# Fitting a Minibinder to a Helix-Turn-Helix Protein

A surface that mixes greasy and polar groups poses a chemical problem: a binder must cover the hydrocarbon without stranding the polar atoms, which give up water when buried. The target here, a helix-turn-helix protein from Aurantimicrobium, offers such a surface, and the starting binder is a three-helix protein of 70 residues.

Target sequence: MTKQAKAALTVFDDLGTSPLGARELAASQLTNDALVLLQTALSSTGVTQKQLAEILGIGESRVSQVVNGDGNLKLTTFARYMRALGYAVTFNVTPVERTSPELTRERRKPAITSSQRKVINP

Starting binder: PSIIERIFERVLRRYVERLPPDEAMFLRFIARRLFRRYISRLEGIPEEELEEVLEAFLEKLVRIVEARNQ

Backbone model:
């Protein structure tokens, strides 16, 4: 197995426990939850995507793109869509454990001793 | 699509097919999002090793998805 393949496997082994991996997973989880709420709101209200597009003054294809989760969902987009469907959105947060990887600074290799440090004049 | 993307989607399909529908939906979403984030880490890997590497990636994600719902 090549060095590049082994490096990738190491990155993926830490995916759920590294600070970077934990933050990316949290971002993905919240975005998916928001999309489920939007889809549920459409189902519960009986509002069609065409009707939602008319309410918002935008194209039906854009509504479909948003509802199907193509890309990052902006908070402002989510709020406008939910409001058009009759919902106010609020948030609550819960602390993670203080030892959780999300709160740990990404480790950088320590600089080798000061003899290797470049001095950059401002 | 690139060869890396084609292999990823083929491997993803195999894992998605083994999950209940709600977990399958979440796996597809998170795997594609994270794959895009990490695709540069796959550059330079020989094609014959890509499937094994991507299987390891998806095995990890499946475990995370299953733990979230249990």
């Amino acid at each position: 197995m090549t060095k590049q393949a082994k490096a990738a496997l190491t990155v993926f082994d830490d995916l759920g426990t590294s600070p970077l991996g934990a933050r990316e997973l949290a971002a993905s989880q919240l975005t998916n939850d928001a999309l489920v709420l939007l889809q549920t709101a459409l189902s519960s209200t009986g509002v069609t995507q065409k009707q939602l597009a008319e309410i918002l003054g935008i194209g039906e294809s854009r509504v479909s793109q948003v509802v199907n989760g193509d890309g990052n969902l902006k908070l402002t987009t989510f709020a406008r869509y939910m409001r058009a469907l009759g919902y106010a959105v609020t948030f609550n947060v819960t602390p993670v454990e203080r030892t959780s990887p999300e709160l740990t600074r990404e480790r950088r290799k320590p600089a080798i001793t000061s003899s290797q440090r470049k001095v950059i004049n401002p | 699509p690139s060869i890396i993307e084609r292999i990823f989607e083929r491997v993803l399909r195999r894992y998605v097919e083994r999950l209940p529908p709600d977990e399958a939906m979440f796996l597809r979403f998170i795997a594609r999002r994270l794959f895009r984030r990490y695709i540069s880490r796959l550059e330079g890997i020989p094609e014959e090793e890509l499937e094994e590497v991507l299987e390891a990636f998806l095995e990890k994600l499946v475990r995370i998805v299953e733990a979230r719902n249990q």

The binder's second and third helices and their connecting loop face a site that includes nonpolar target residues V11, F12, L15 and L25 alongside polar D13, E24, S28 and N32. All structures and changes in binding here are predictions, not measurements. Each variant is made from, and compared with, the best design so far. Residues belong to the binder unless identified as the target's.

1. Replacing E with D at position 49 and F with S at position 57 makes predicted affinity fall sharply. In the starting design, E49 hydrogen-bonds to target T2, while F57, further along the third helix, lies against target F12 and L15. The variant cannot be placed reliably on the target. A shorter acid and a missing ring plausibly weaken both attachments, and the starting design is kept.

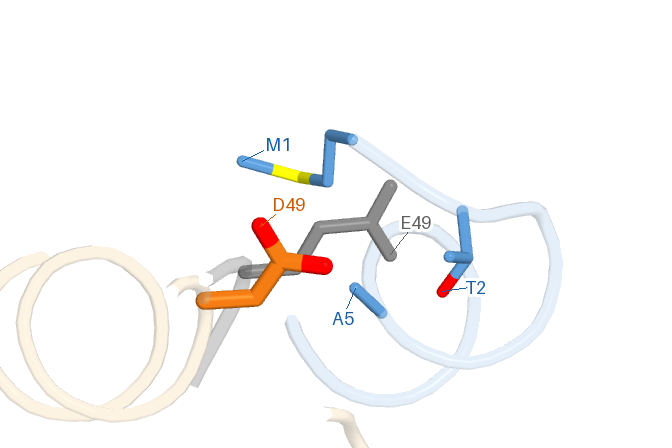
E to D at position 49, with the old side chain in gray, the new one in orange and target M1, T2 and A5 in blue. The close-ups each come from a single predicted structure, whose polar contacts are dashed; the text follows the consensus of the predictions, so the two can differ.

2. This variant changes F to T at position 26, I to S at 30, R to N at 33 and P to Q at 46. The predicted effect is strongly negative. F26, I30 and R33 originally meet the target helix bearing L25, S28, Q29 and N32, and P46 touches target T2. No dependable complex emerges, perhaps because smaller polar side chains leave that helix poorly covered.

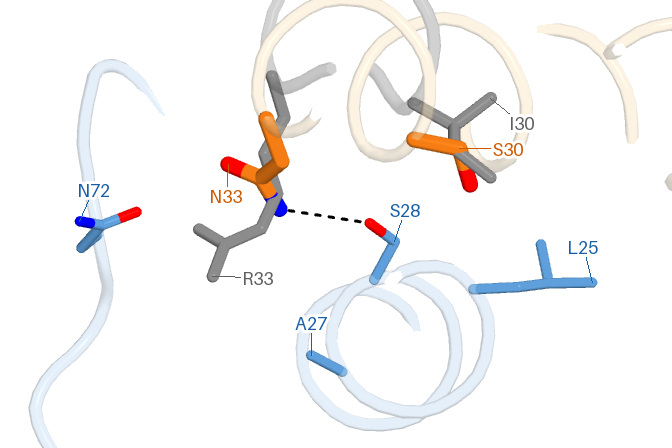
R to N at position 33 and I to S at 30, with target L25, A27, S28 and N72.

3. With E to G at position 49 and F to M at 57, predicted affinity falls. Glycine has no side chain to hydrogen-bond with target T2, and methionine, though nonpolar, offers target F12 and L15 no flat ring. Either loss could matter, but the variant's binding arrangement is too uncertain to tell.

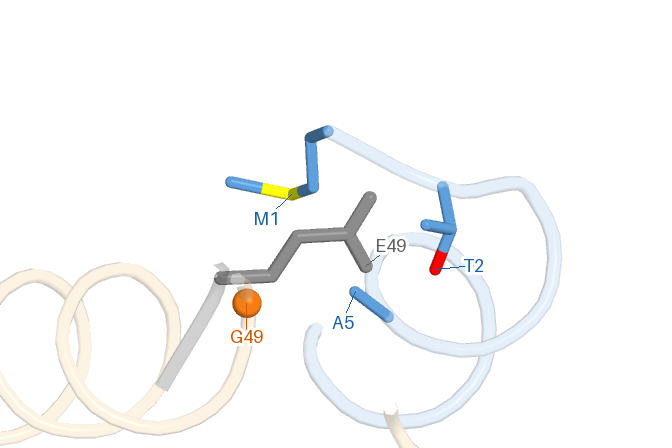
E to G at position 49, with target M1, T2 and A5.

4. A single replacement, R to F at position 33, makes predicted affinity rise. Arginine hydrogen-bonds to target S28 and N72, whereas phenylalanine rests on target A27 and S28. The gain comes despite losing those bonds and another between R68 and target Q29, suggesting that these small target residues form a good seat for a nonpolar ring. This variant becomes the best design so far.

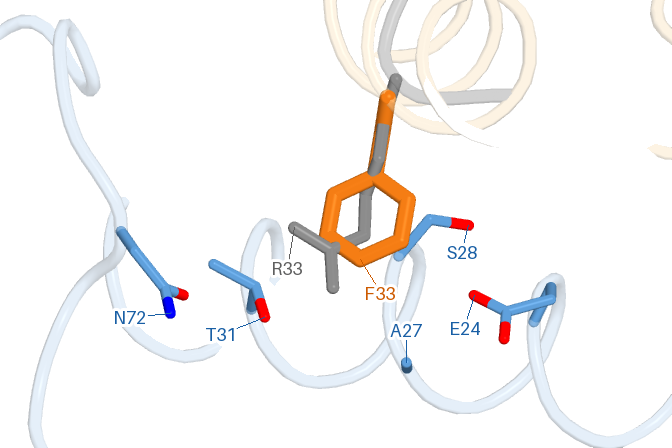
R to F at position 33, with target A27, S28 and N72.

5. The replacements are M to Q at position 25, R to V at 41, A to H at 56 and R to W at 68, and the predicted effect is positive. Where R41 only grazes the target, V41 sits against target A8 and V11, and its backbone hydrogen-bonds to target Q4. H56 reaches target L9 and hydrogen-bonds to target D13. W68 trades a salt bridge with target D33 for contact with target L25 and Q29, while Q25 stays peripheral. Better nonpolar coverage is a likely explanation, though no replacement can be credited alone. All four are carried forward.

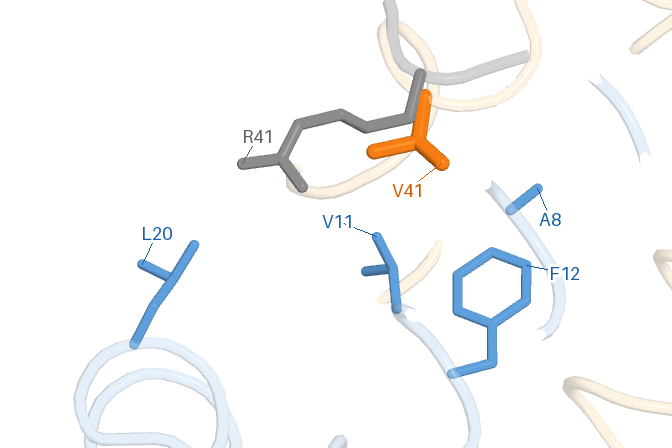
R to V at position 41, with target A8, V11, F12 and L20.

6. Changing F to Q at position 26 and Y to F at 38 makes predicted affinity rise. Q26 loosens the contact with target N32. Without its hydroxyl, the ring at 38 loses a hydrogen bond to the backbone of target G21. It stays on target V11, L15 and L20 and exchanges target F12 for E24. The contacts do not readily explain the gain, although a plain ring may suit this largely nonpolar patch. Both replacements join the best design so far.

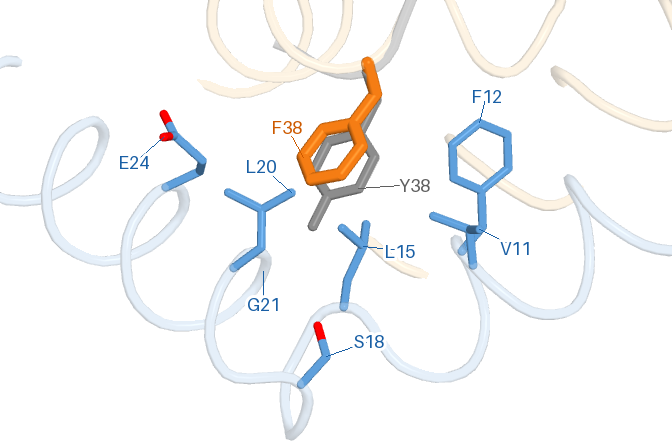
Y to F at position 38, with target V11, F12, L15, L20, G21 and E24.

7. Four replacements come together: I to H at position 30, F to H at 33, E to H at 49 and K to W at 60. Predicted affinity falls steeply. H30 gains a hydrogen bond to target S28, and W60 finds target L15, G16 and L25. However, H33 loses target A27, H49 loses the hydrogen bonds to target T2, and W60 loses the bond to the backbone of target D13. The new contacts apparently cannot compensate, and the variant is dropped.

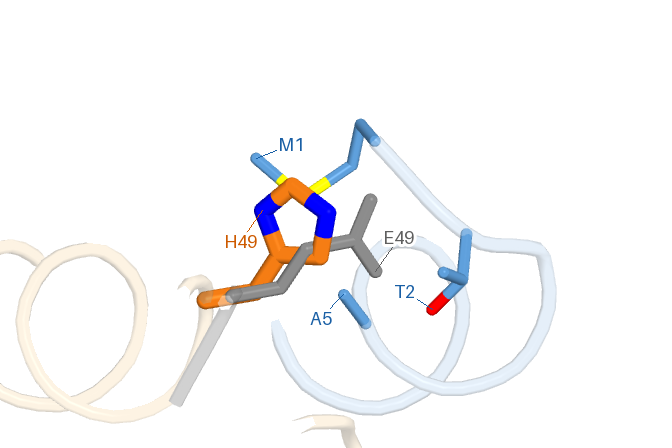
E to H at position 49, with target M1, T2 and A5.

8. For I to N at position 30, V to F at 41, V to M at 53 and K to T at 60, the predicted effect is strongly negative. N30 hydrogen-bonds to target S28, but F41 loses target A8, M53 shifts from target F12 to A8, and T60 scarcely reaches target D13. The unchanged E49 also loses part of its hold on target T2. Bulkier residues at 41 and 53 may disturb the close approach to the target's first helix.

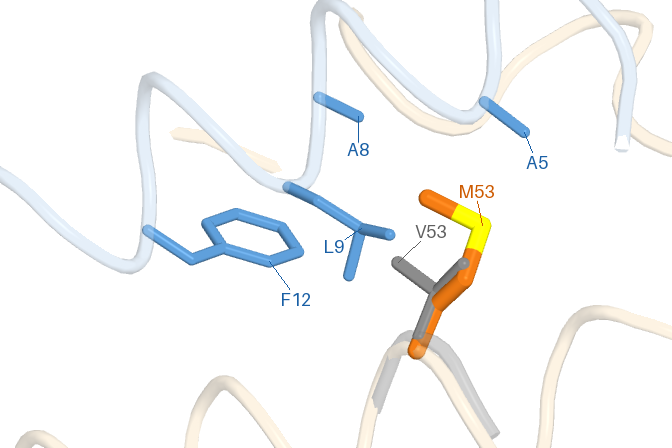
V to M at position 53, with target A5, A8, L9 and F12.

9. When F changes to W at position 38 and F to Y at 57, predicted affinity falls. W38 keeps the old neighbors and adds target F12 and G21, while Y57 still meets target F12 and L15. The contacts alone do not account for the decline. Crowding by the larger ring, or the cost of burying a hydroxyl, could be responsible.

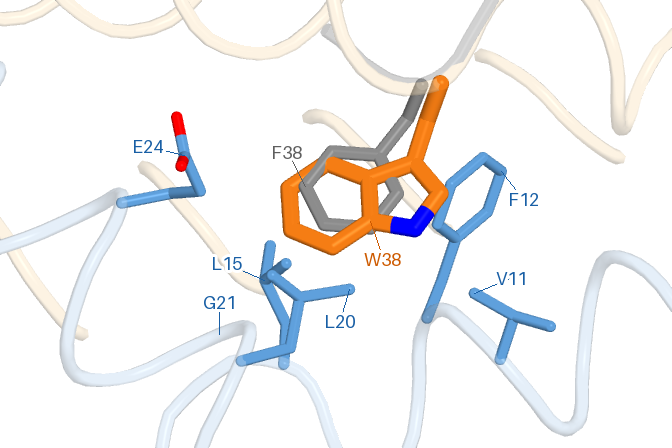
F to W at position 38, with target V11, F12, L15, L20, G21 and E24.

10. Here I becomes M at position 30, R becomes L at 37, I becomes V at 45 and I becomes W at 64. The predicted effect is negative. L37 still touches target E24 but cannot form arginine's salt bridge, and it loses target L20. V45 and W64 keep their predecessors' partners, and M30 adds target Q29. The missing charge pair is a plausible cause, as is the loss of the hydrogen bond from K60 to target D13.

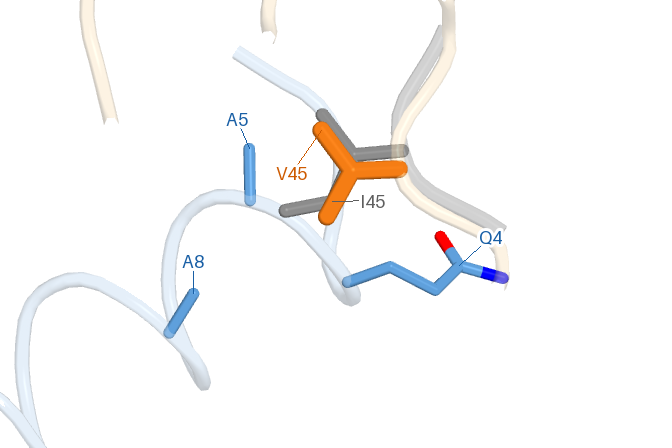
I to V at position 45, with target Q4, A5 and A8.

11. The variant combines I to L at position 3, V to A at 41, I to L at 45 and W to R at 68. Predicted affinity falls by a large margin. Position 3 makes no lasting target contact, and L45 retains target Q4 and A5. Alanine, however, no longer covers target A8 and V11, and R68 recovers the salt bridge with target D33 while giving up target L25. As in variant 5, nonpolar coverage from positions 41 and 68 appears valuable.

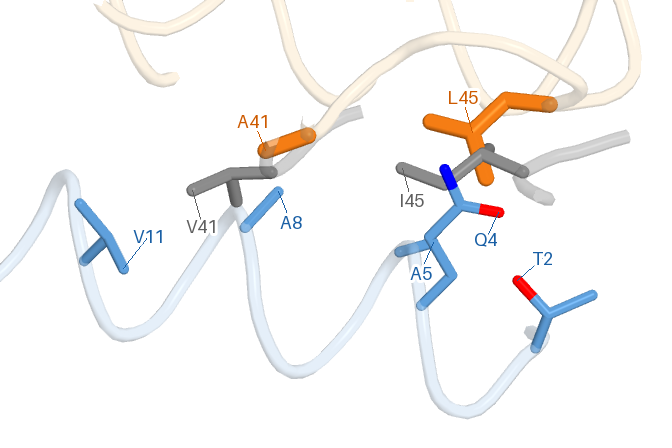
I to L at position 45 and V to A at 41, with target Q4, A5, A8 and V11.

12. Replacing F with N at position 29, I with F at 45, E with V at 52 and F with N at 57 has a strongly negative predicted effect. In the best design so far, F29 spans target S28, T31, N32 and L35, and F57 covers target F12 and L15, while I45 and E52 sit near the target's N terminus. The variant has no trustworthy bound structure. Exchanging two broad rings for small amides probably removes support from both contacting helices.

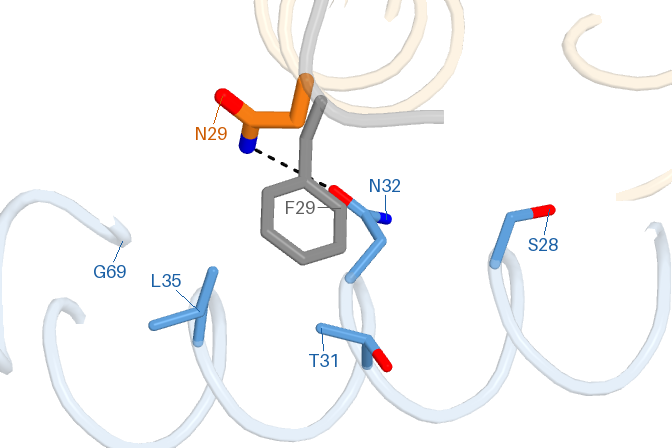
F to N at position 29, with target S28, T31, N32 and L35.

13. With Q to M at position 26, I to F at 30, E to K at 52 and F to L at 57, predicted affinity falls sharply. Contacts at 26 and 52 are unchanged, and F30 adds target Q29. L57 keeps target F12 but loses target L15, and both L34 and W68 come away from target L25. Leucine may be too small to span the patch, and the ring at 30 may displace neighboring side chains.

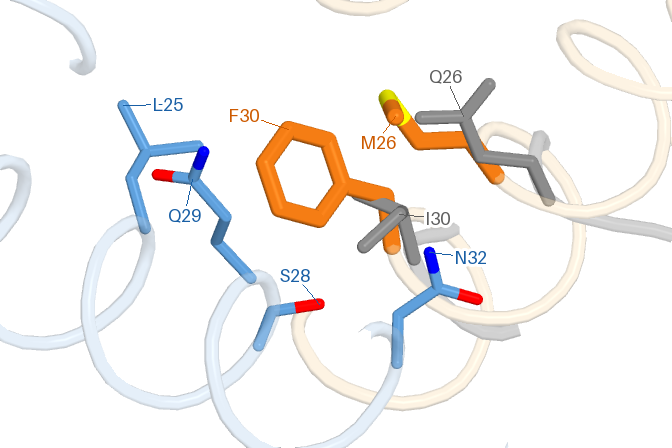
I to F at position 30 and Q to M at 26, with target L25, S28, Q29 and N32.

14. Pairing E to D at position 49 with I to T at 64 gives a negative predicted effect. Aspartate keeps the hydrogen bond to the backbone of target T2 but loses the one to its side chain, suggesting that reach matters as well as charge. The smaller, more polar T64 only brushes target L25, and K60 loses its bond to target D13, so the cost may be shared.

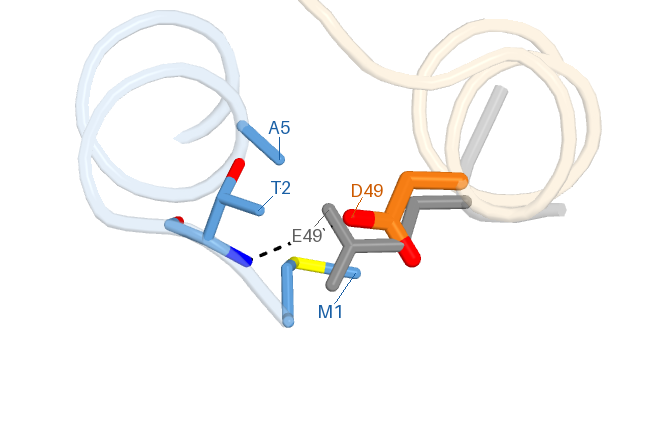
E to D at position 49, with target M1, T2 and A5.

15. The replacements F to N at position 29 and L to K at 34 make predicted affinity fall steeply. They remove the ring lying along the target helix from S28 to L35 and introduce a charge where L34 meets target E24 and L25. Lysine could in principle pair with that glutamate, but no reliable complex is predicted. Nonpolar surface seems more useful on this stretch of the second helix.

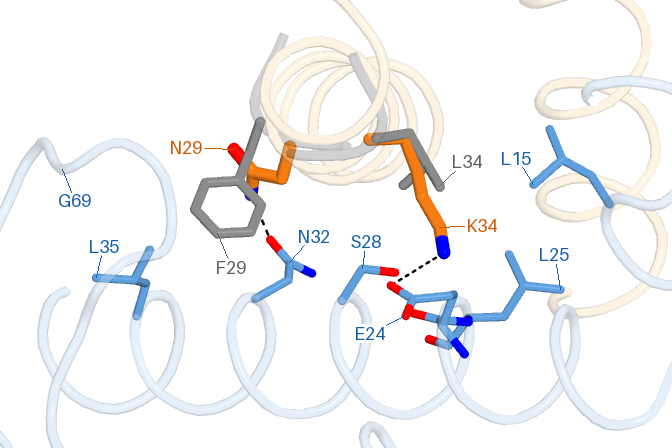
F to N at position 29 and L to K at 34, with target E24, L25, S28, N32 and L35.

16. Changing E to R at position 52 leaves predicted affinity about the same. Both side chains lie against target M1. Tolerance of a reversed charge suggests that this contact depends little on the charged tip. The best design so far retains E52.

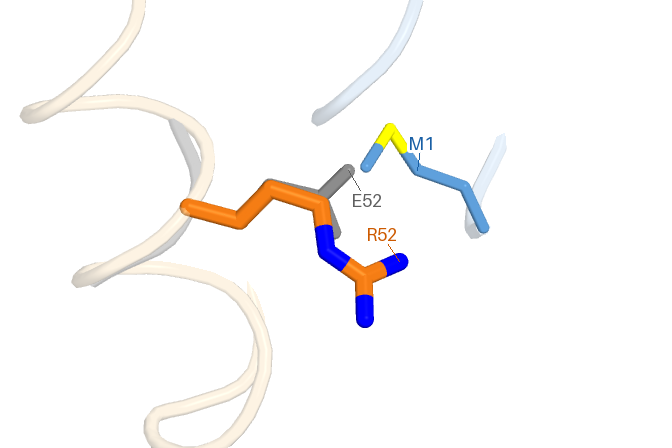
E to R at position 52, with target M1.

17. This variant changes Q to R at position 26, I to R at 45, E to Q at 49 and F to L at 57. The predicted effect is strongly negative. R26 remains marginal, R45 exchanges target Q4 for M1, and Q49 has no persistent target contact. L57 again misses target L15, which F38 also loses, and V41 leaves target V11. Both the polar attachment at the target's N terminus and the nonpolar center appear to loosen.

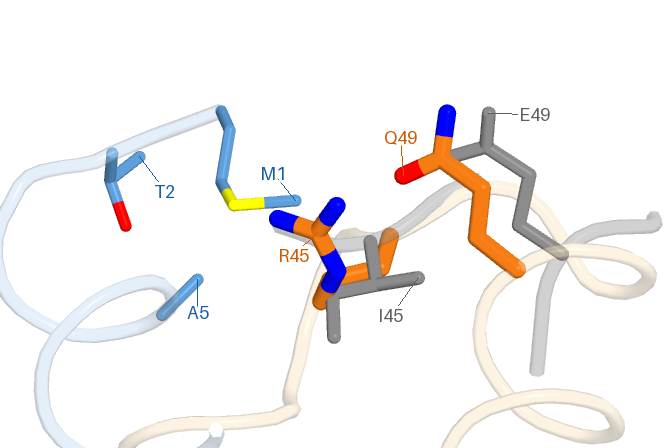
I to R at position 45 and E to Q at 49, with target M1, T2 and A5 and the old binder superimposed on the new pose.

The overall best design is variant 6, with a confidently modelled interface and a predicted affinity far above that of the start. It carries Q25, Q26, F33, F38, V41, H56 and W68.

Final binder: PSIIERIFERVLRRYVERLPPDEAQQLRFIARFLFRRFISVLEGIPEEELEEVLEHFLEKLVRIVEAWNQ

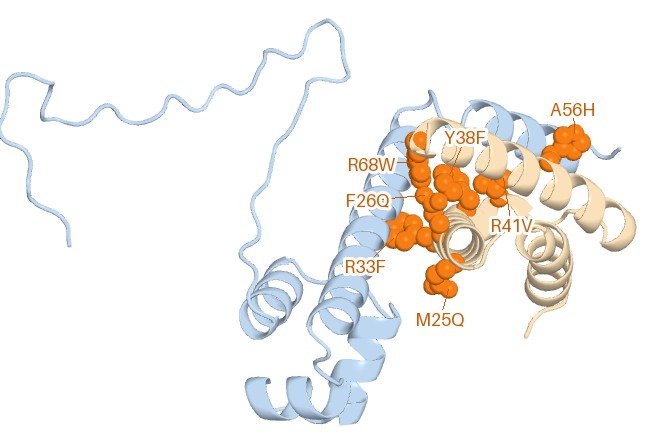
The final complex, with the target in pale blue, the binder in pale orange and side chains that differ from the start as orange spheres.

For this target, the predictions favor a broad nonpolar face with carefully sized side chains. F38 and F57, supported by L42, cover the patch formed by target V11, F12, L15 and L20, while compact valines at 41 and 53 fit against the target's first helix. Along the target helix running through E24 to L35, the preferred arrangement has aromatic rings at 29, 33 and 68 and aliphatic side chains at 30, 34 and 64.

The predictions also favor long, charged side chains at a few points: E49 for target T2, K60 for the backbone of target D13, and R37 for target E24. Position 52 accepts either charge. Only positions 33 and 52 are varied alone, so the other preferences are inferred from combinations. Those combinations argue against small or polar replacements for the rings at 29 and 57, added bulk at 38, a much smaller or larger residue at 41, and shortening or neutralizing E49. New contacts are generally not favored when they come at the expense of this close fit.